Substitutions in a minibinder against a Nicotiana reverse transcriptase zinc-binding domain-containing protein

Target sequence: MGSNAIPRHNFILWLTLHQRLTTVDRLVTWGIQVASECVLYNSGKIETMAHLFFECQYSRTIWSTMLKWMGERHPVGFWEEEVVWLKKRTKNGRPRNSILAFLFAAVVYHTWIERNMRRFQGQKTDTKKRIRDVVLQLHIKGQQKAKWKKILEGVNSFPL

Starting binder sequence: EMTPEEVAEIFEAMVEDIGITSISSARFFFAFFLLNFKFVTDDEELLEAARRAYRRLLRELRRQ

The site on the target, a Nicotiana reverse transcriptase zinc-binding domain-containing protein, was mostly helical. It mixed nonpolar and aromatic residues, including Phe11, Leu15, Tyr109, Trp112, Ile113 and Phe120, with the basic Arg8, Arg20 and Arg115 and the polar Thr22, Asn116 and Gln121. The 64-residue binder met this surface with two helices.

All structures and outcomes were computed, so each comparison reflects a prediction and not an experiment. Every variant was made from and compared with the best design at that point, called the reference, which was initially the starting binder.

The substitution p.Asp17Trp replaced a first-helix aspartate that formed a salt bridge with target Arg8, hydrogen-bonded to Tyr109 and lay against Tyr109 and Ile113. The variant scored far below the reference and was dropped. It could not be placed reliably on the target, so its contacts were unknown. Tryptophan is bulky and uncharged, and losing the carboxylate that paired with Arg8 was a likely cost.

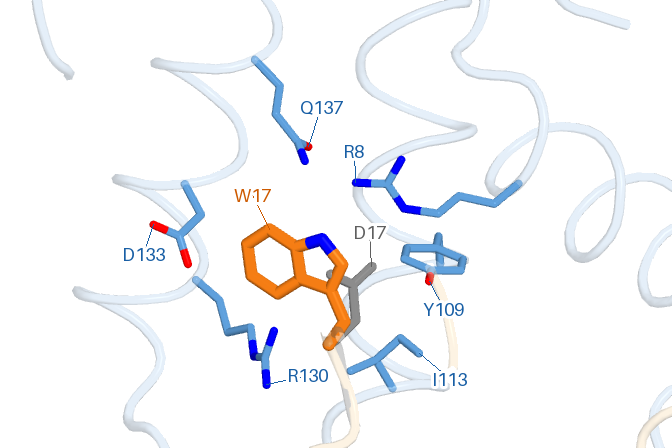
Binder p.Asp17Trp overlaid on the reference pose, with the old side chain gray, the new one orange and target residues, including Arg8, Tyr109 and Ile113, blue. Throughout, dashed lines are the polar contacts of just the one model drawn; some don't hold up in repeat predictions, and the text doesn't count them.

In the second helix, p.Phe29Lys exchanged a ring that rested on target Trp112 for a positively charged chain. This variant scored below the reference. The lysine hydrogen-bonded to target Asn116 and touched Phe120 but lay close to Arg115, while binder Met14 lost contact with target Tyr109 and Trp112. Repulsion between like charges may have outweighed the new hydrogen bond.

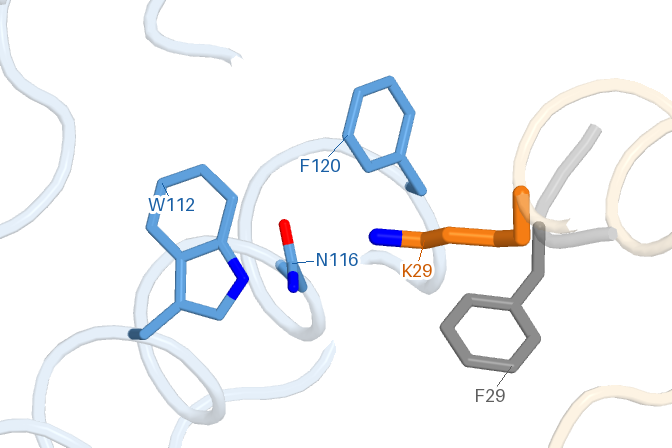
Binder p.Phe29Lys with target Trp112, Asn116 and Phe120.

Binder Met14, which reached from the first helix to target Ile12, Tyr109 and Trp112, was shortened by p.Met14Val. The result was about level with the reference, which stayed in place. Valine kept both aromatic partners but no longer reached Ile12, suggesting that a smaller hydrophobic residue could do much of the same work.

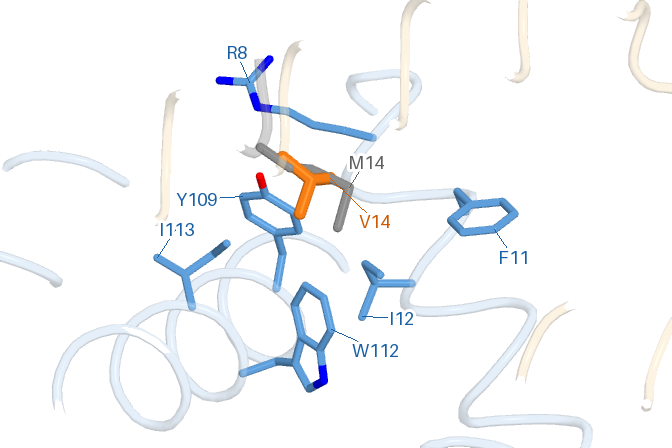
Binder p.Met14Val among target Phe11, Ile12, Tyr109 and Trp112.

Next to it, p.Ala13Gly removed a methyl group that lay against target Arg8. The variant scored above the reference and replaced it. Glycine only grazed target Arg8 and Tyr109, and it usually destabilizes a helix, so the gain had no obvious explanation. One possibility was that it left Arg8 more room beside binder Asp17.

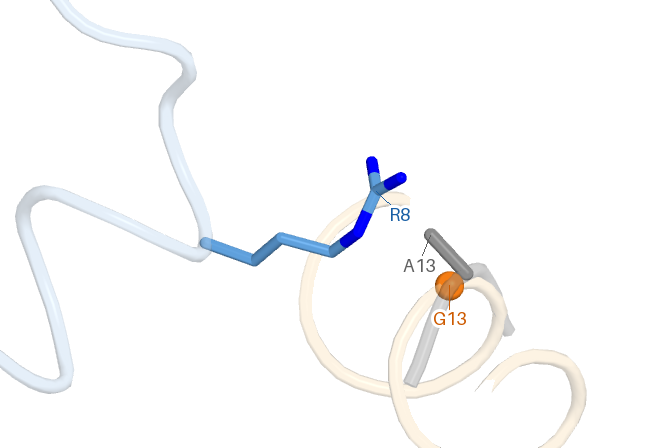
Binder p.Ala13Gly beside target Arg8.

With Gly13 in place, p.Phe39Ser removed a second-helix ring that contacted target Trp14, His18 and Arg20. It scored below the reference and was set aside. Serine stayed against Arg20, with a backbone hydrogen bond, but lost the other partners, and binder Met14 and Val40 both lost contact with target Phe11. In this background, the new bonding apparently did not repay the lost packing.

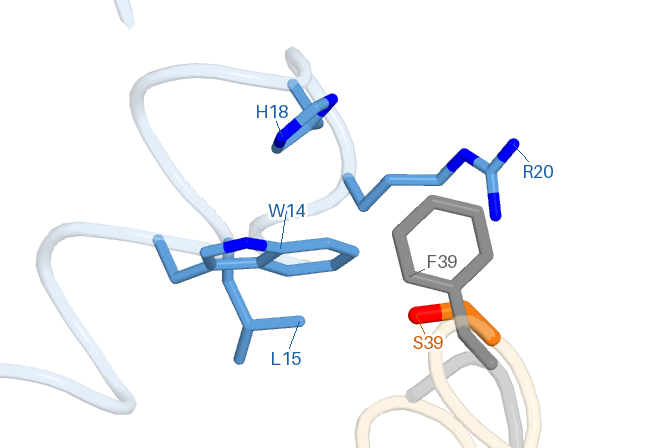
Binder p.Phe39Ser with target Trp14, Leu15, His18 and Arg20.

The first-helix substitution p.Ile10Phe enlarged a side chain that nestled against target Pro7, Arg8 and Phe11. The variant fell far below the reference. No dependable arrangement of the complex emerged, leaving the cause uncertain, although a rigid ring may have been too large for the space that isoleucine occupied.

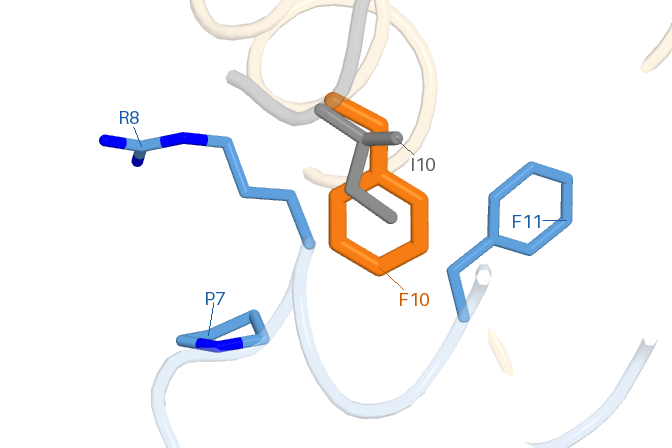
Binder p.Ile10Phe with target Pro7, Arg8 and Phe11.

In p.Phe32Gln, an amide replaced a second-helix ring that had leaned on Thr22 in a target loop. This variant scored above the reference and was carried forward. Glutamine hydrogen-bonded to target Thr22, Arg115 and Asn116 and lay against Thr22 and Trp112, while binder Thr21 and Ser25 gained hydrogen bonds to target Gln121. A neutral amide can both donate and accept hydrogen bonds, which probably suited this polar patch better than a phenyl ring did.

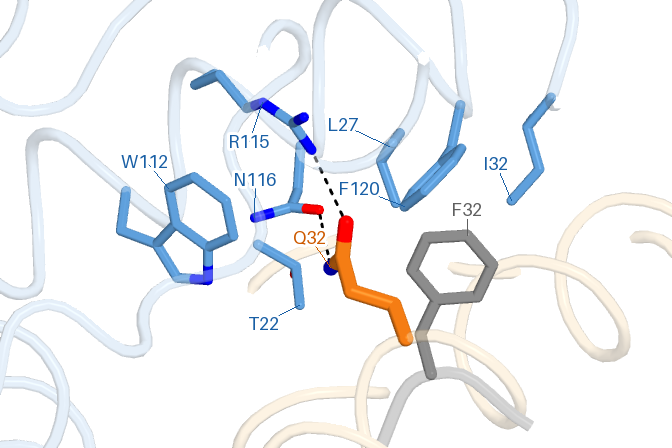
Binder p.Phe32Gln among target Thr22, Trp112, Arg115 and Asn116.

The substitution p.Phe39Ser was then made in the Gln32 background, where the binder's ring touched target His18 and Arg20. It scored above the reference, and Ser39 was retained. Serine kept the Arg20 contact, binder Val40 gained target Leu15 and Arg20, and binder Met2 reached target Phe11 as Met14 and Val40 left it. The two backgrounds tested differed only at binder position 32. Glutamine there may have shifted the helix enough to make the ring, already out of contact with target Trp14, dispensable.

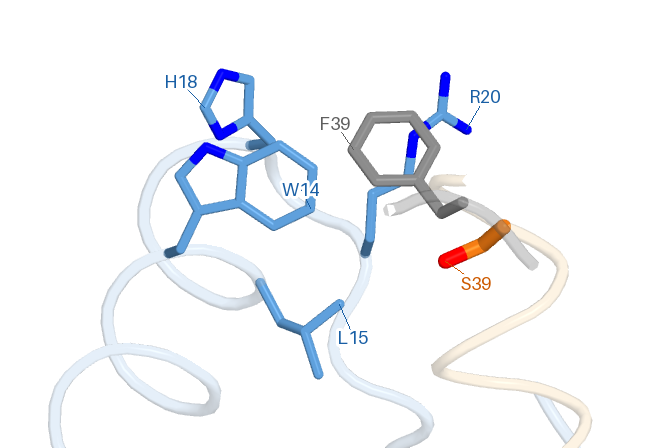
Binder p.Phe39Ser near target Trp14, Leu15, His18 and Arg20.

Back in the first helix, p.Met14Phe replaced a methionine that now contacted target Arg8, Ile12, Tyr109 and Ile113. The variant scored far below the reference. Phenylalanine kept most of these partners but traded Ile113 for Phe11, and binder Ser25 lost its hydrogen bond to target Gln121. Since valine had been tolerated, the likely problem was a bulky, inflexible ring that disturbed how the binder sat.

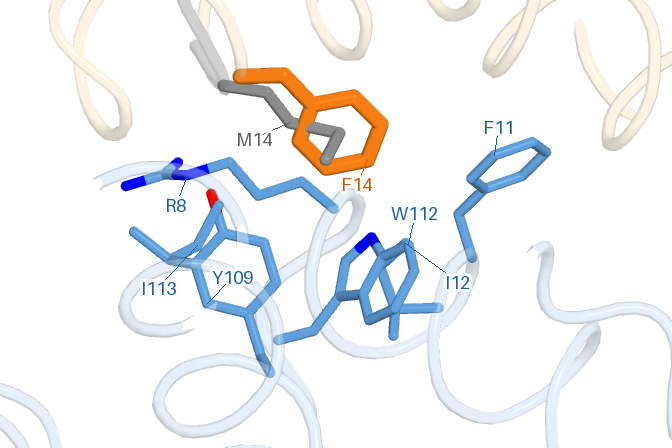
Binder p.Met14Phe among target Arg8, Phe11, Ile12, Tyr109 and Ile113.

Binder Phe29, by this stage resting against target Phe120, was cut back by p.Phe29Ser. The variant scored about the same as the reference and was not adopted. Serine still touched Phe120. The ring therefore seemed unnecessary in this background, consistent with charge having been the trouble with lysine earlier.

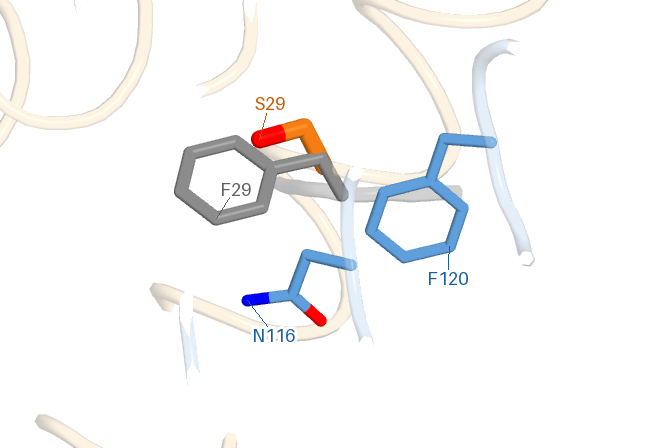
Binder p.Phe29Ser beside target Asn116 and Phe120.

Farther along the second helix, p.Val40Met lengthened a side chain that met target Trp14, Leu15 and Arg20. It scored on a par with the reference, and valine stayed. Methionine contacted target Phe11 and Trp14, while binder Met2 lost Phe11, so one set of nonpolar contacts appeared to have been exchanged for a comparable one.

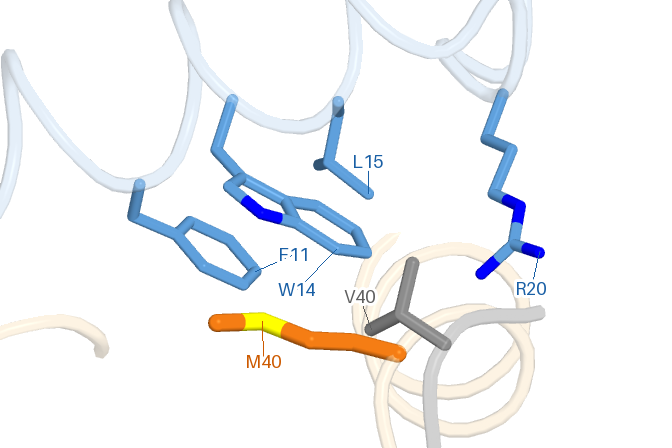
Binder p.Val40Met with target Phe11, Trp14, Leu15 and Arg20.

The substitution p.Ile10Glu put a carboxylate where the binder's isoleucine lay against target Arg8 and Phe11. This design came out far below the reference. Glutamate touched target Pro7 and Arg8 and hydrogen-bonded to the Arg8 backbone, but it formed no salt bridge and lost Phe11. Giving up hydrophobic packing and partly burying a charge probably cost more than that bond returned.

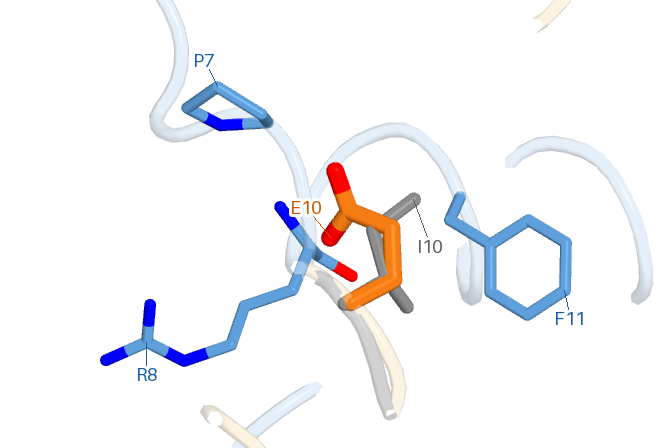
Binder p.Ile10Glu near target Pro7, Arg8 and Phe11.

In p.Asp17Ile, a branched hydrocarbon replaced the aspartate that still paired with target Arg8, hydrogen-bonded to Tyr109 and touched Ile113. The variant scored far below the reference, and its position on the target could not be predicted with confidence. Isoleucine is much smaller than tryptophan, so their shared outcome pointed to the missing carboxylate more than to bulk alone.

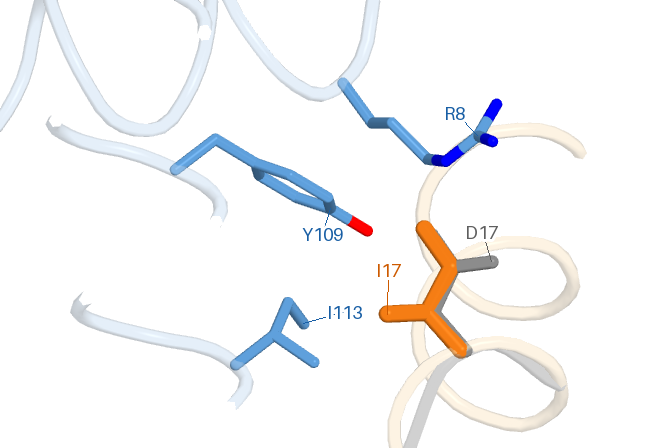
Binder p.Asp17Ile overlaid on the reference pose, with target Arg8, Tyr109 and Ile113.

The second-helix substitution p.Phe37Leu changed an aromatic neighbor of target Phe11 to an aliphatic one. Scoring above the reference, this variant took its place. Leucine also lay against Phe11, so the contacts did not explain the gain. A closer fit or leucine's stronger preference for helices may have contributed.

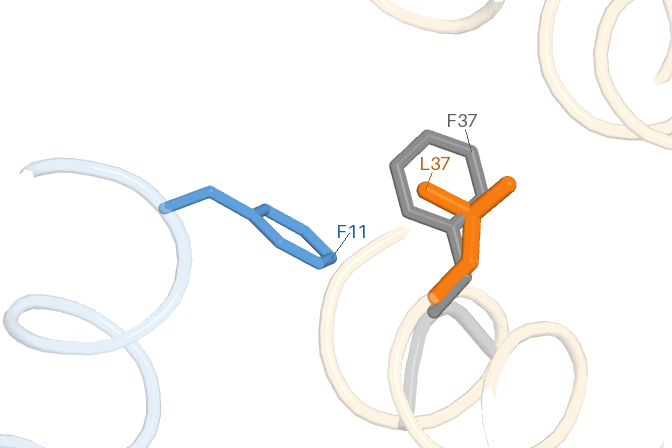
Binder p.Phe37Leu beside target Phe11.

Binder Gln32, which hydrogen-bonded to target Arg115 and Asn116 and contacted Trp112 and Phe120, was replaced in p.Gln32Arg. The variant scored far below the reference. Arginine made none of those contacts and brought its positive charge close to Arg115, while binder Ser25 lost its interactions with target Phe120 and Gln121. Repulsion and the broken hydrogen-bond network were the likely causes.

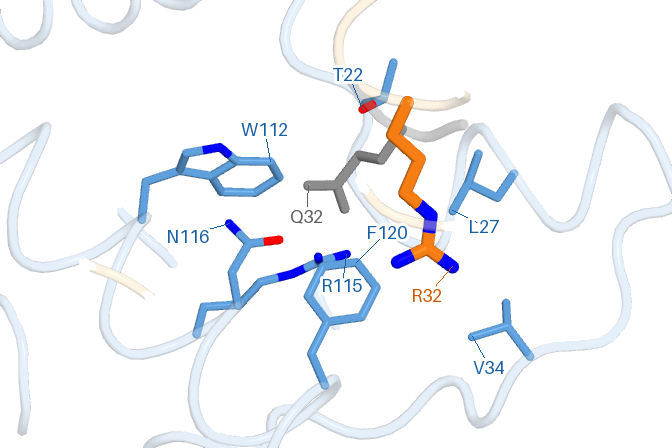
Binder p.Gln32Arg among target Trp112, Arg115, Asn116 and Phe120.

With p.Val40Ala, the binder side chain against target Trp14, Leu15 and Arg20 was trimmed to a methyl group. It scored about level with the reference, which was kept. Alanine retained only Trp14, suggesting that the other contacts added little and that size mattered little here.

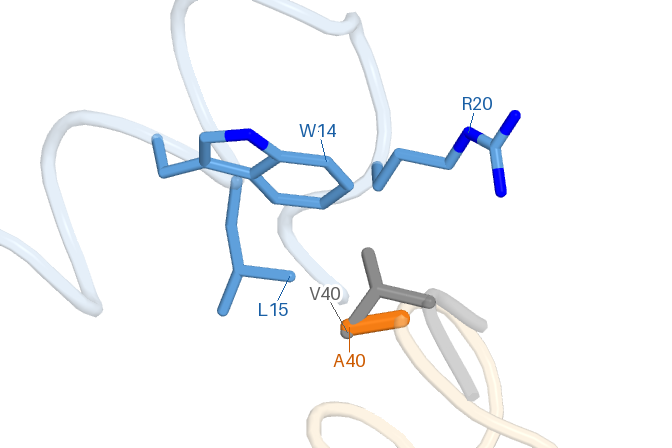
Binder p.Val40Ala with target Trp14, Leu15 and Arg20.

In the loop between the binder's two interface helices, p.Thr21Tyr replaced a threonine that hydrogen-bonded to target Gln121. The variant scored neither clearly above nor below the reference and was not retained. Tyrosine only brushed Gln121. The lost bond may have been redundant, since binder Gly19 and Ser25 also engaged that residue in the reference.

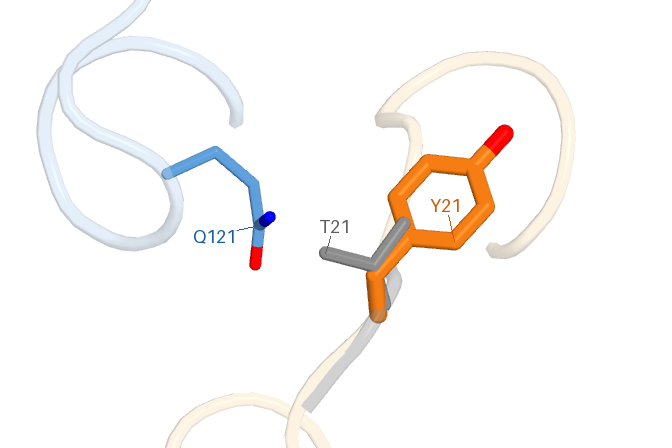
Binder p.Thr21Tyr beside target Gln121.

The best design overall was p.Ala13Gly/p.Phe32Gln/p.Phe37Leu/p.Phe39Ser. It scored far above the starting binder, and its interface was predicted with confidence.

Final binder sequence: EMTPEEVAEIFEGMVEDIGITSISSARFFFAQFLLNLKSVTDDEELLEAARRAYRRLLRELRRQ

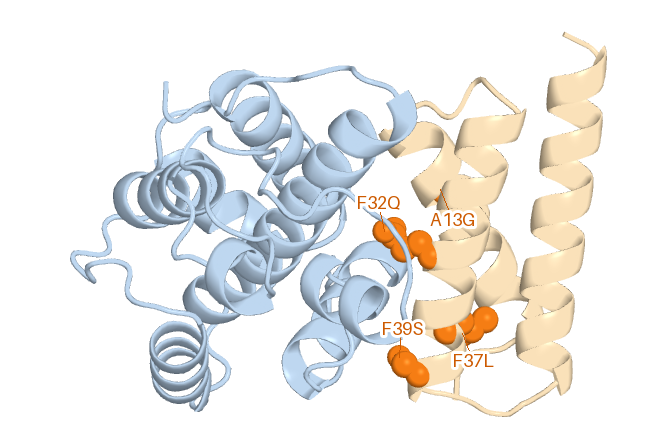
The whole final complex, with the target pale blue, the binder pale orange and side chains that differ from the start as orange spheres.

On the binder's first helix, the predictions favored aspartate at position 17 to engage target Arg8 and Tyr109, isoleucine at 10 against target Phe11, and a nonaromatic hydrophobic residue, methionine or valine, at 14. On the second helix, they favored a neutral amide at 32 to hydrogen-bond with target Arg115 and Asn116, and leucine at 37 against target Phe11. Glycine was preferred to alanine at 13, and serine to phenylalanine at 39, though the latter held only once Gln32 was present. Binder positions 21 and 40 were permissive among the residues tried, and 29 accepted serine. The predictions disfavored aromatic rings at 10 and 14, a carboxylate at 10, loss of the carboxylate at 17, and positive charge at 29 or 32 beside target Arg115.